Target: type II toxin-antitoxin system death-on-curing family toxin, from an unclassified Paenibacillus.

Target sequence: MYIQVTLEQIIMFHDFTLEQDGGLSGIKDYGHLEAIWDKPFHHYFGEELYPGLAYKAAIYLESIAQAHAFNDANKRTAVLVMLAFLSMNGRPLRCSEKELFDITIALVTRQIDIGIATNWIALNI

Starting nanobody (VHH), numbered sequentially along the chain: QVQLQESGGGLVQAGDSLRLSCAASGRTSKRLFNGWFRQAPGKEREFVAGISNFKGRKHYADFVKGRFTISRDNVKNTVYLQMNSLKPEDTAVYYCAALVMYRDGGIFSIEIYWGQGTQVTVSS

All structures and outcomes here were computed by modelling the complex, not measured.

## Round 1: Gly56 and Arg103

Serine in place of Gly56 and lysine in place of Arg103 on the binder were together predicted to hurt binding. Lys103 kept arginine's salt bridge to target Glu97, while Ser56 lost glycine's faint touch on target Glu19, and neighbouring Lys55 also left that glutamate. The contacts did not show which edit was responsible, and the starting design remained the current lead.

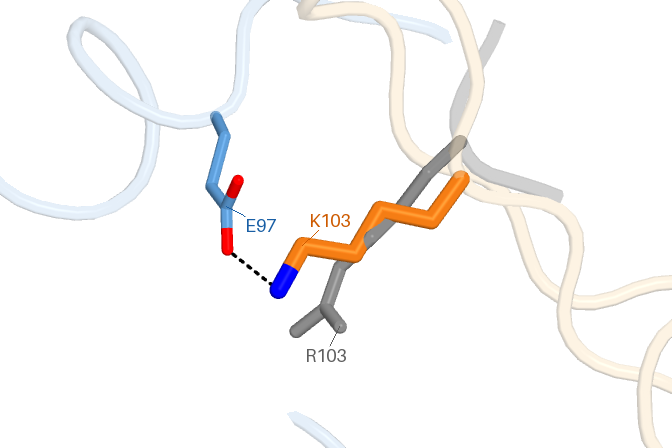
Lysine (orange) in place of binder Arg103 (gray), with target Glu97 in blue. Dashes in these pictures mark polar contacts in a single prediction; the description keeps to bonds found in a majority of the models.

## Round 2: Phe108

With tyrosine in place of Phe108, predicted affinity roughly matched the current lead. Either ring lay against target Leu83, Glu97 and Leu100, and the backbone hydrogen bond to target Cys95 persisted. The added hydroxyl found no evident partner, and the edit was not kept.

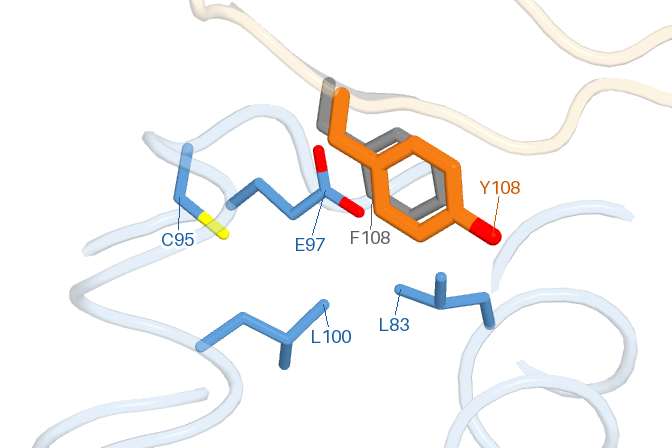
Tyrosine in place of Phe108, with target Leu83, Cys95, Glu97 and Leu100.

## Round 3: Ile110

Leucine in place of Ile110 left modelled binding flat. Isoleucine had touched target Leu80 and Leu83; leucine traded Leu80 for Ala84 and added a backbone hydrogen bond to target Ser87. This largely nonpolar stretch of helix seemed to accept either shape, and Ile110 stayed.

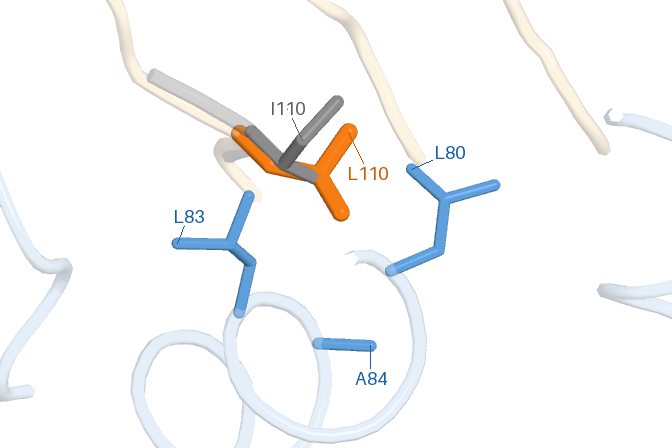
Leucine in place of Ile110, with target Leu80, Leu83 and Ala84.

## Round 4: Phe108

With valine introduced in place of Phe108, computed affinity held steady. The smaller side chain no longer reached target Leu100, but kept Leu83, Glu97 and the backbone bond to Cys95. Binder Ile107 also settled against target Cys95 and Ser96, perhaps compensating. An aromatic ring appeared dispensable here, though the current lead kept its phenylalanine.

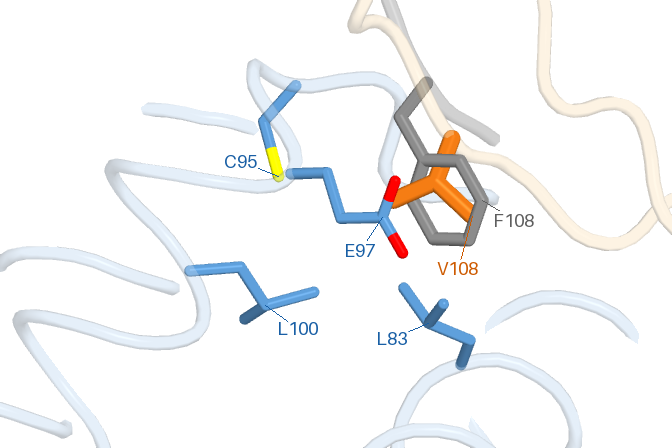
Valine in place of Phe108, with target Leu83, Cys95, Glu97 and Leu100.

## Round 5: Phe108

The prediction for aspartate in place of Phe108 was a large loss of binding. Contacts with target Leu83 and Leu100 disappeared, as did the backbone bond to Cys95, and the new carboxylate sat close to the negative charge of target Glu97. Since valine had been tolerated, charge repulsion and lost hydrophobic contact were likelier causes than smaller size. The edit was discarded.

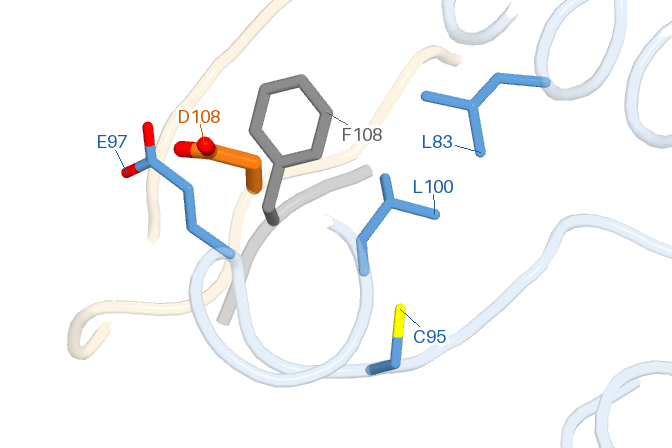
Aspartate in place of Phe108, with target Leu83, Cys95, Glu97 and Leu100.

## Round 6: Ile112

The binder received threonine in place of Ile112, and the predicted outcome was an improvement. Like isoleucine, this CDR3 threonine rested against target Ser87 and Met88 and made a backbone hydrogen bond to Ser87, but it added a further hydrogen bond to that serine. Keeping a branched shape while offering a hydroxyl plausibly suited this partly polar spot.

Elsewhere, binder Arg103 gained a salt bridge to target Asp21 while losing its packing against Glu97, and binder Phe108 reached target Leu80. This design became the current lead.

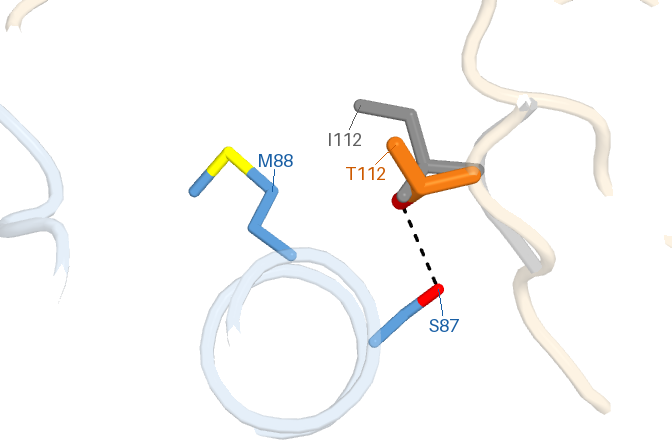
Threonine in place of Ile112, with target Ser87 and Met88.

## Round 7: Arg103 and Thr112

Asparagine in place of Arg103, combined with leucine in place of Thr112, was predicted to hurt binding badly. Arginine's salt bridges to target Asp21 and Glu97 gave way to a hydrogen bond from neutral asparagine to Glu97. Leucine, having no hydroxyl, lost the extra bond to target Ser87.

The binder's framework also lost contacts with target Met1, Ile3 and Met88. Both edits removed polar interactions, so their shares of the loss could not be separated, and neither was kept.

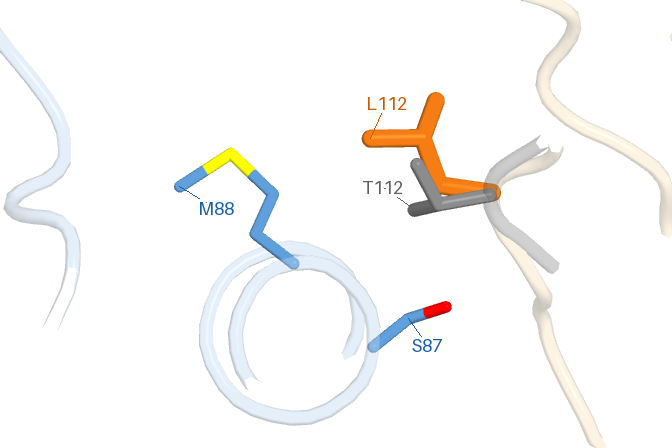
Leucine in place of Thr112, with target Ser87 and Met88.

## Round 8: Phe108

Tyrosine in place of Phe108, now alongside Thr112, gave a modelled affinity level with the current lead. It preserved phenylalanine's contacts and also reached target Val79. That wider footprint brought no evident benefit, and Phe108 stayed.

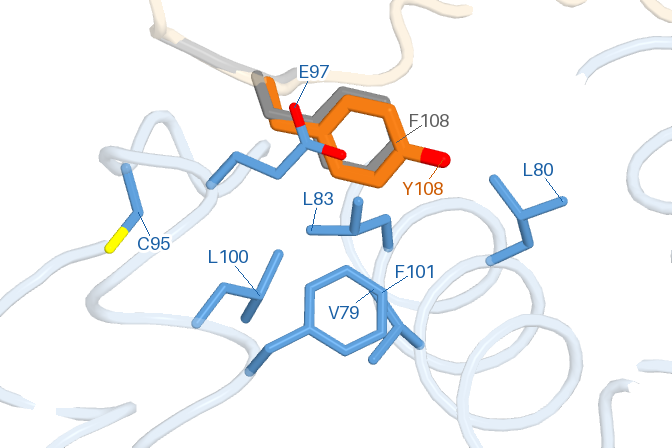
Tyrosine in place of Phe108, with target Val79, Leu80, Leu83, Cys95, Glu97, Leu100 and Phe101.

## Round 9: Ser52

Isoleucine in place of Ser52 left predicted binding flat against the current lead. In that design the CDR2 serine had no stable partner, whereas isoleucine met target Met12, Asp15 and Phe16. Meanwhile, binder Phe108 lost target Leu80 and binder Ser109 lost target Arg94. Gains and losses may have cancelled, and the edit was dropped.

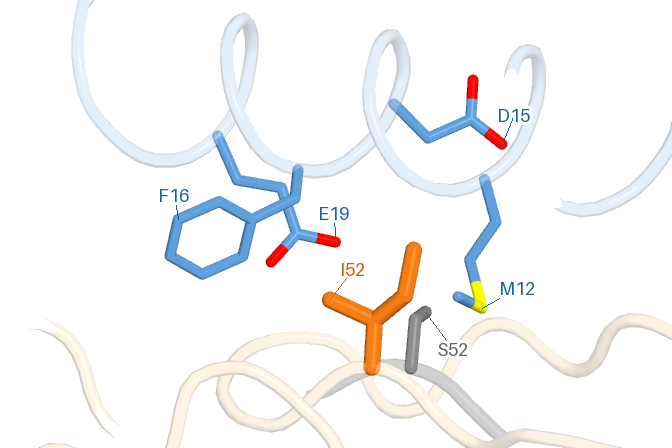
Isoleucine in place of Ser52, with target Met12, Asp15, Phe16 and Glu19.

## Round 10: Phe54 and Leu99

With lysine in place of Phe54 and phenylalanine in place of Leu99, expected affinity rose. Phe99 retained leucine's contacts with target Phe13 and Ala84 and extended to Met88, suggesting that the larger ring filled this hydrophobic patch better. Lys54 contacted target Glu19 much as phenylalanine had; its positive charge may have suited that acidic neighbour, although no salt bridge appeared.

Binder His59 also gained a hydrogen bond to target Glu8. Neither edit was tested alone, so the credit belonged to the pair, and both entered the current lead.

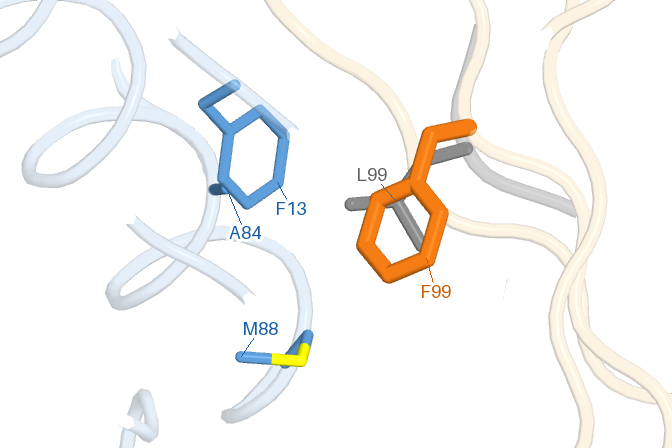
Phenylalanine in place of Leu99, with target Phe13, Ala84 and Met88.

## Round 11: Asn53

The prediction for leucine in place of Asn53 was essentially no change in binding. Asparagine had only grazed target Glu19, and leucine made no lasting contact, so the position seemed peripheral despite some shifts around it. Asn53 was retained.

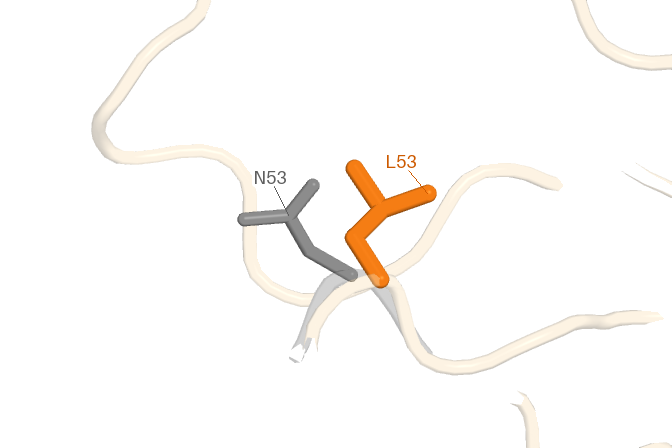
Leucine in place of Asn53, with no target residue near enough to be drawn.

## Round 12: Lys55

The binder received asparagine in place of Lys55, and computed binding stayed about the same. Both residues lay against target Glu19 and hydrogen-bonded to it, though binder Lys54 lost its backbone bond to that glutamate. A positive charge at position 55 appeared unnecessary, but the edit was not carried forward.

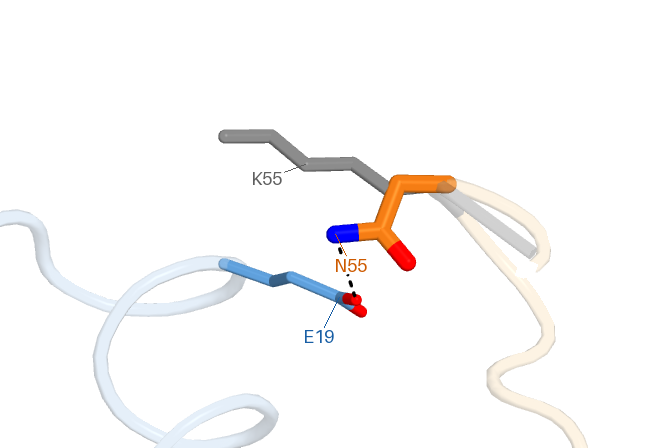
Asparagine in place of Lys55, with target Glu19.

## Round 13: Phe33

Isoleucine in place of Phe33 was predicted to help binding. The CDR1 ring had touched target Met12 and Phe16; isoleucine held both and added Phe13. A compact, branched side chain may have fitted this hydrophobic helix face better than a flat ring.

Binder His59 gained packing against target Asp15, while binder Phe37 left target Gln9 and binder Lys54 lost some contact with target Glu19. The design became the current lead.

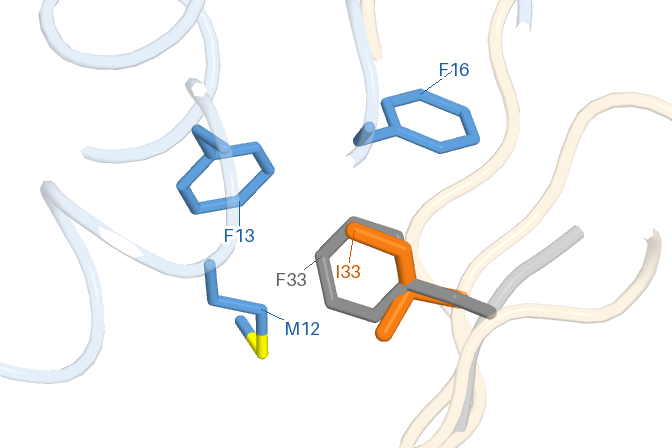
Isoleucine in place of Phe33, with target Met12, Phe13 and Phe16.

## Round 14: Gly106 and Ile107

With leucine in place of Gly106 and aspartate in place of Ile107, predicted affinity about matched the current lead. Position 106 only skimmed target Cys95 and Ser96, before and after. Ile107 had leaned on target Arg94 and Cys95, whereas aspartate merely brushed Cys95 and formed no salt bridge with the arginine. This part of CDR3 seemed more forgiving than position 108. Neither edit was kept.

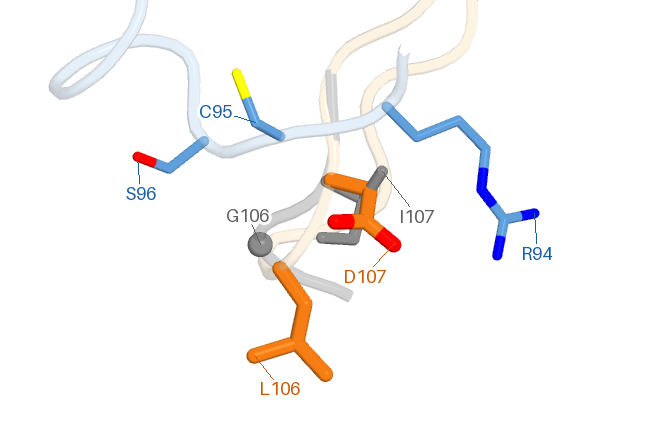
Leucine in place of Gly106 and aspartate in place of Ile107, with target Arg94, Cys95 and Ser96.

## Round 15: Lys55

Tryptophan in place of Lys55 left modelled binding flat. It stayed against target Glu19, added a backbone hydrogen bond there and reached target Leu18, but binder Lys54 lost its bond to the Glu19 backbone. The extra bulk apparently redistributed contacts without net benefit, and Lys55 stayed.

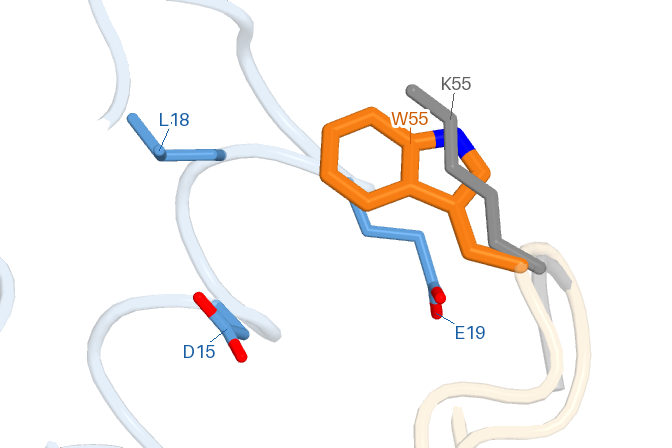
Tryptophan in place of Lys55, with target Asp15, Leu18 and Glu19.

## Round 16: Ile107

With valine introduced in place of Ile107, computed affinity held steady. The shorter side chain kept target Arg94 but lost Cys95, again suggesting that close packing at this position mattered little. The current lead was unchanged.

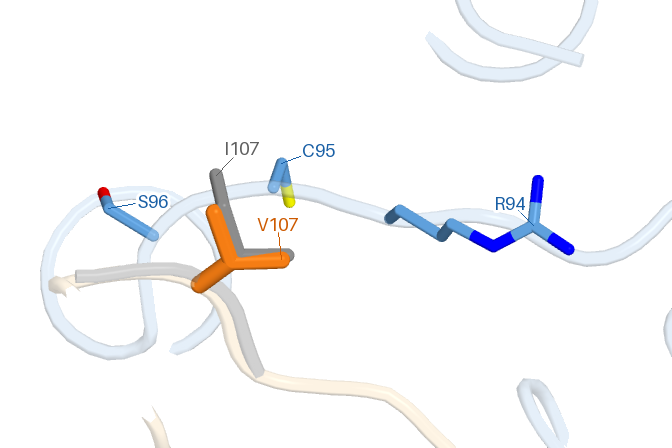
Valine in place of Ile107, with target Arg94, Cys95 and Ser96.

## Final design

The best design overall came from round 13. It carried isoleucine in place of Phe33, lysine in place of Phe54, phenylalanine in place of Leu99 and threonine in place of Ile112. Its predicted binding was far better than the starting design's, and its interface was modelled with confidence.

Final sequence: QVQLQESGGGLVQAGDSLRLSCAASGRTSKRLINGWFRQAPGKEREFVAGISNKKGRKHYADFVKGRFTISRDNVKNTVYLQMNSLKPEDTAVYYCAAFVMYRDGGIFSIETYWGQGTQVTVSS

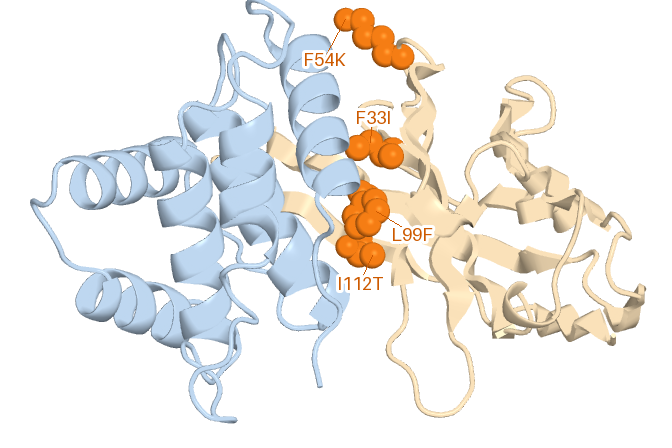
The whole final complex, with the target pale blue, the binder pale orange and the side chains that differ from the start as orange spheres.

## What this target wants

The predictions favored nonpolar side chains fitted to the target's helices: isoleucine at binder position 33 against target Met12, Phe13 and Phe16, and phenylalanine at 99, tested only together with Lys54, against target Phe13, Ala84 and Met88. Around target Leu83, binder position 110 accepted isoleucine or leucine, and 108 accepted phenylalanine, tyrosine or valine, each preserving the backbone bond to target Cys95.

Beside these patches, the predictions favored polar partners, most clearly threonine at 112 for target Ser87. Arginine at 103, bridging target Asp21 and Glu97, looked worth keeping, although both replacements came with another edit. Binder Arg57 and His59 at target Asp15, binder Glu111 at target Arg94, and the framework residues also formed part of the interface but were never varied.

The edits to avoid were aspartate at 108, next to target Glu97, and the joint removal of the charge at 103 and the hydroxyl at 112. Serine at 56 with lysine at 103 carried a smaller predicted cost. The replacements tried at binder positions 52, 53, 55, 106 and 107 left predicted binding about the same, even when they added contacts.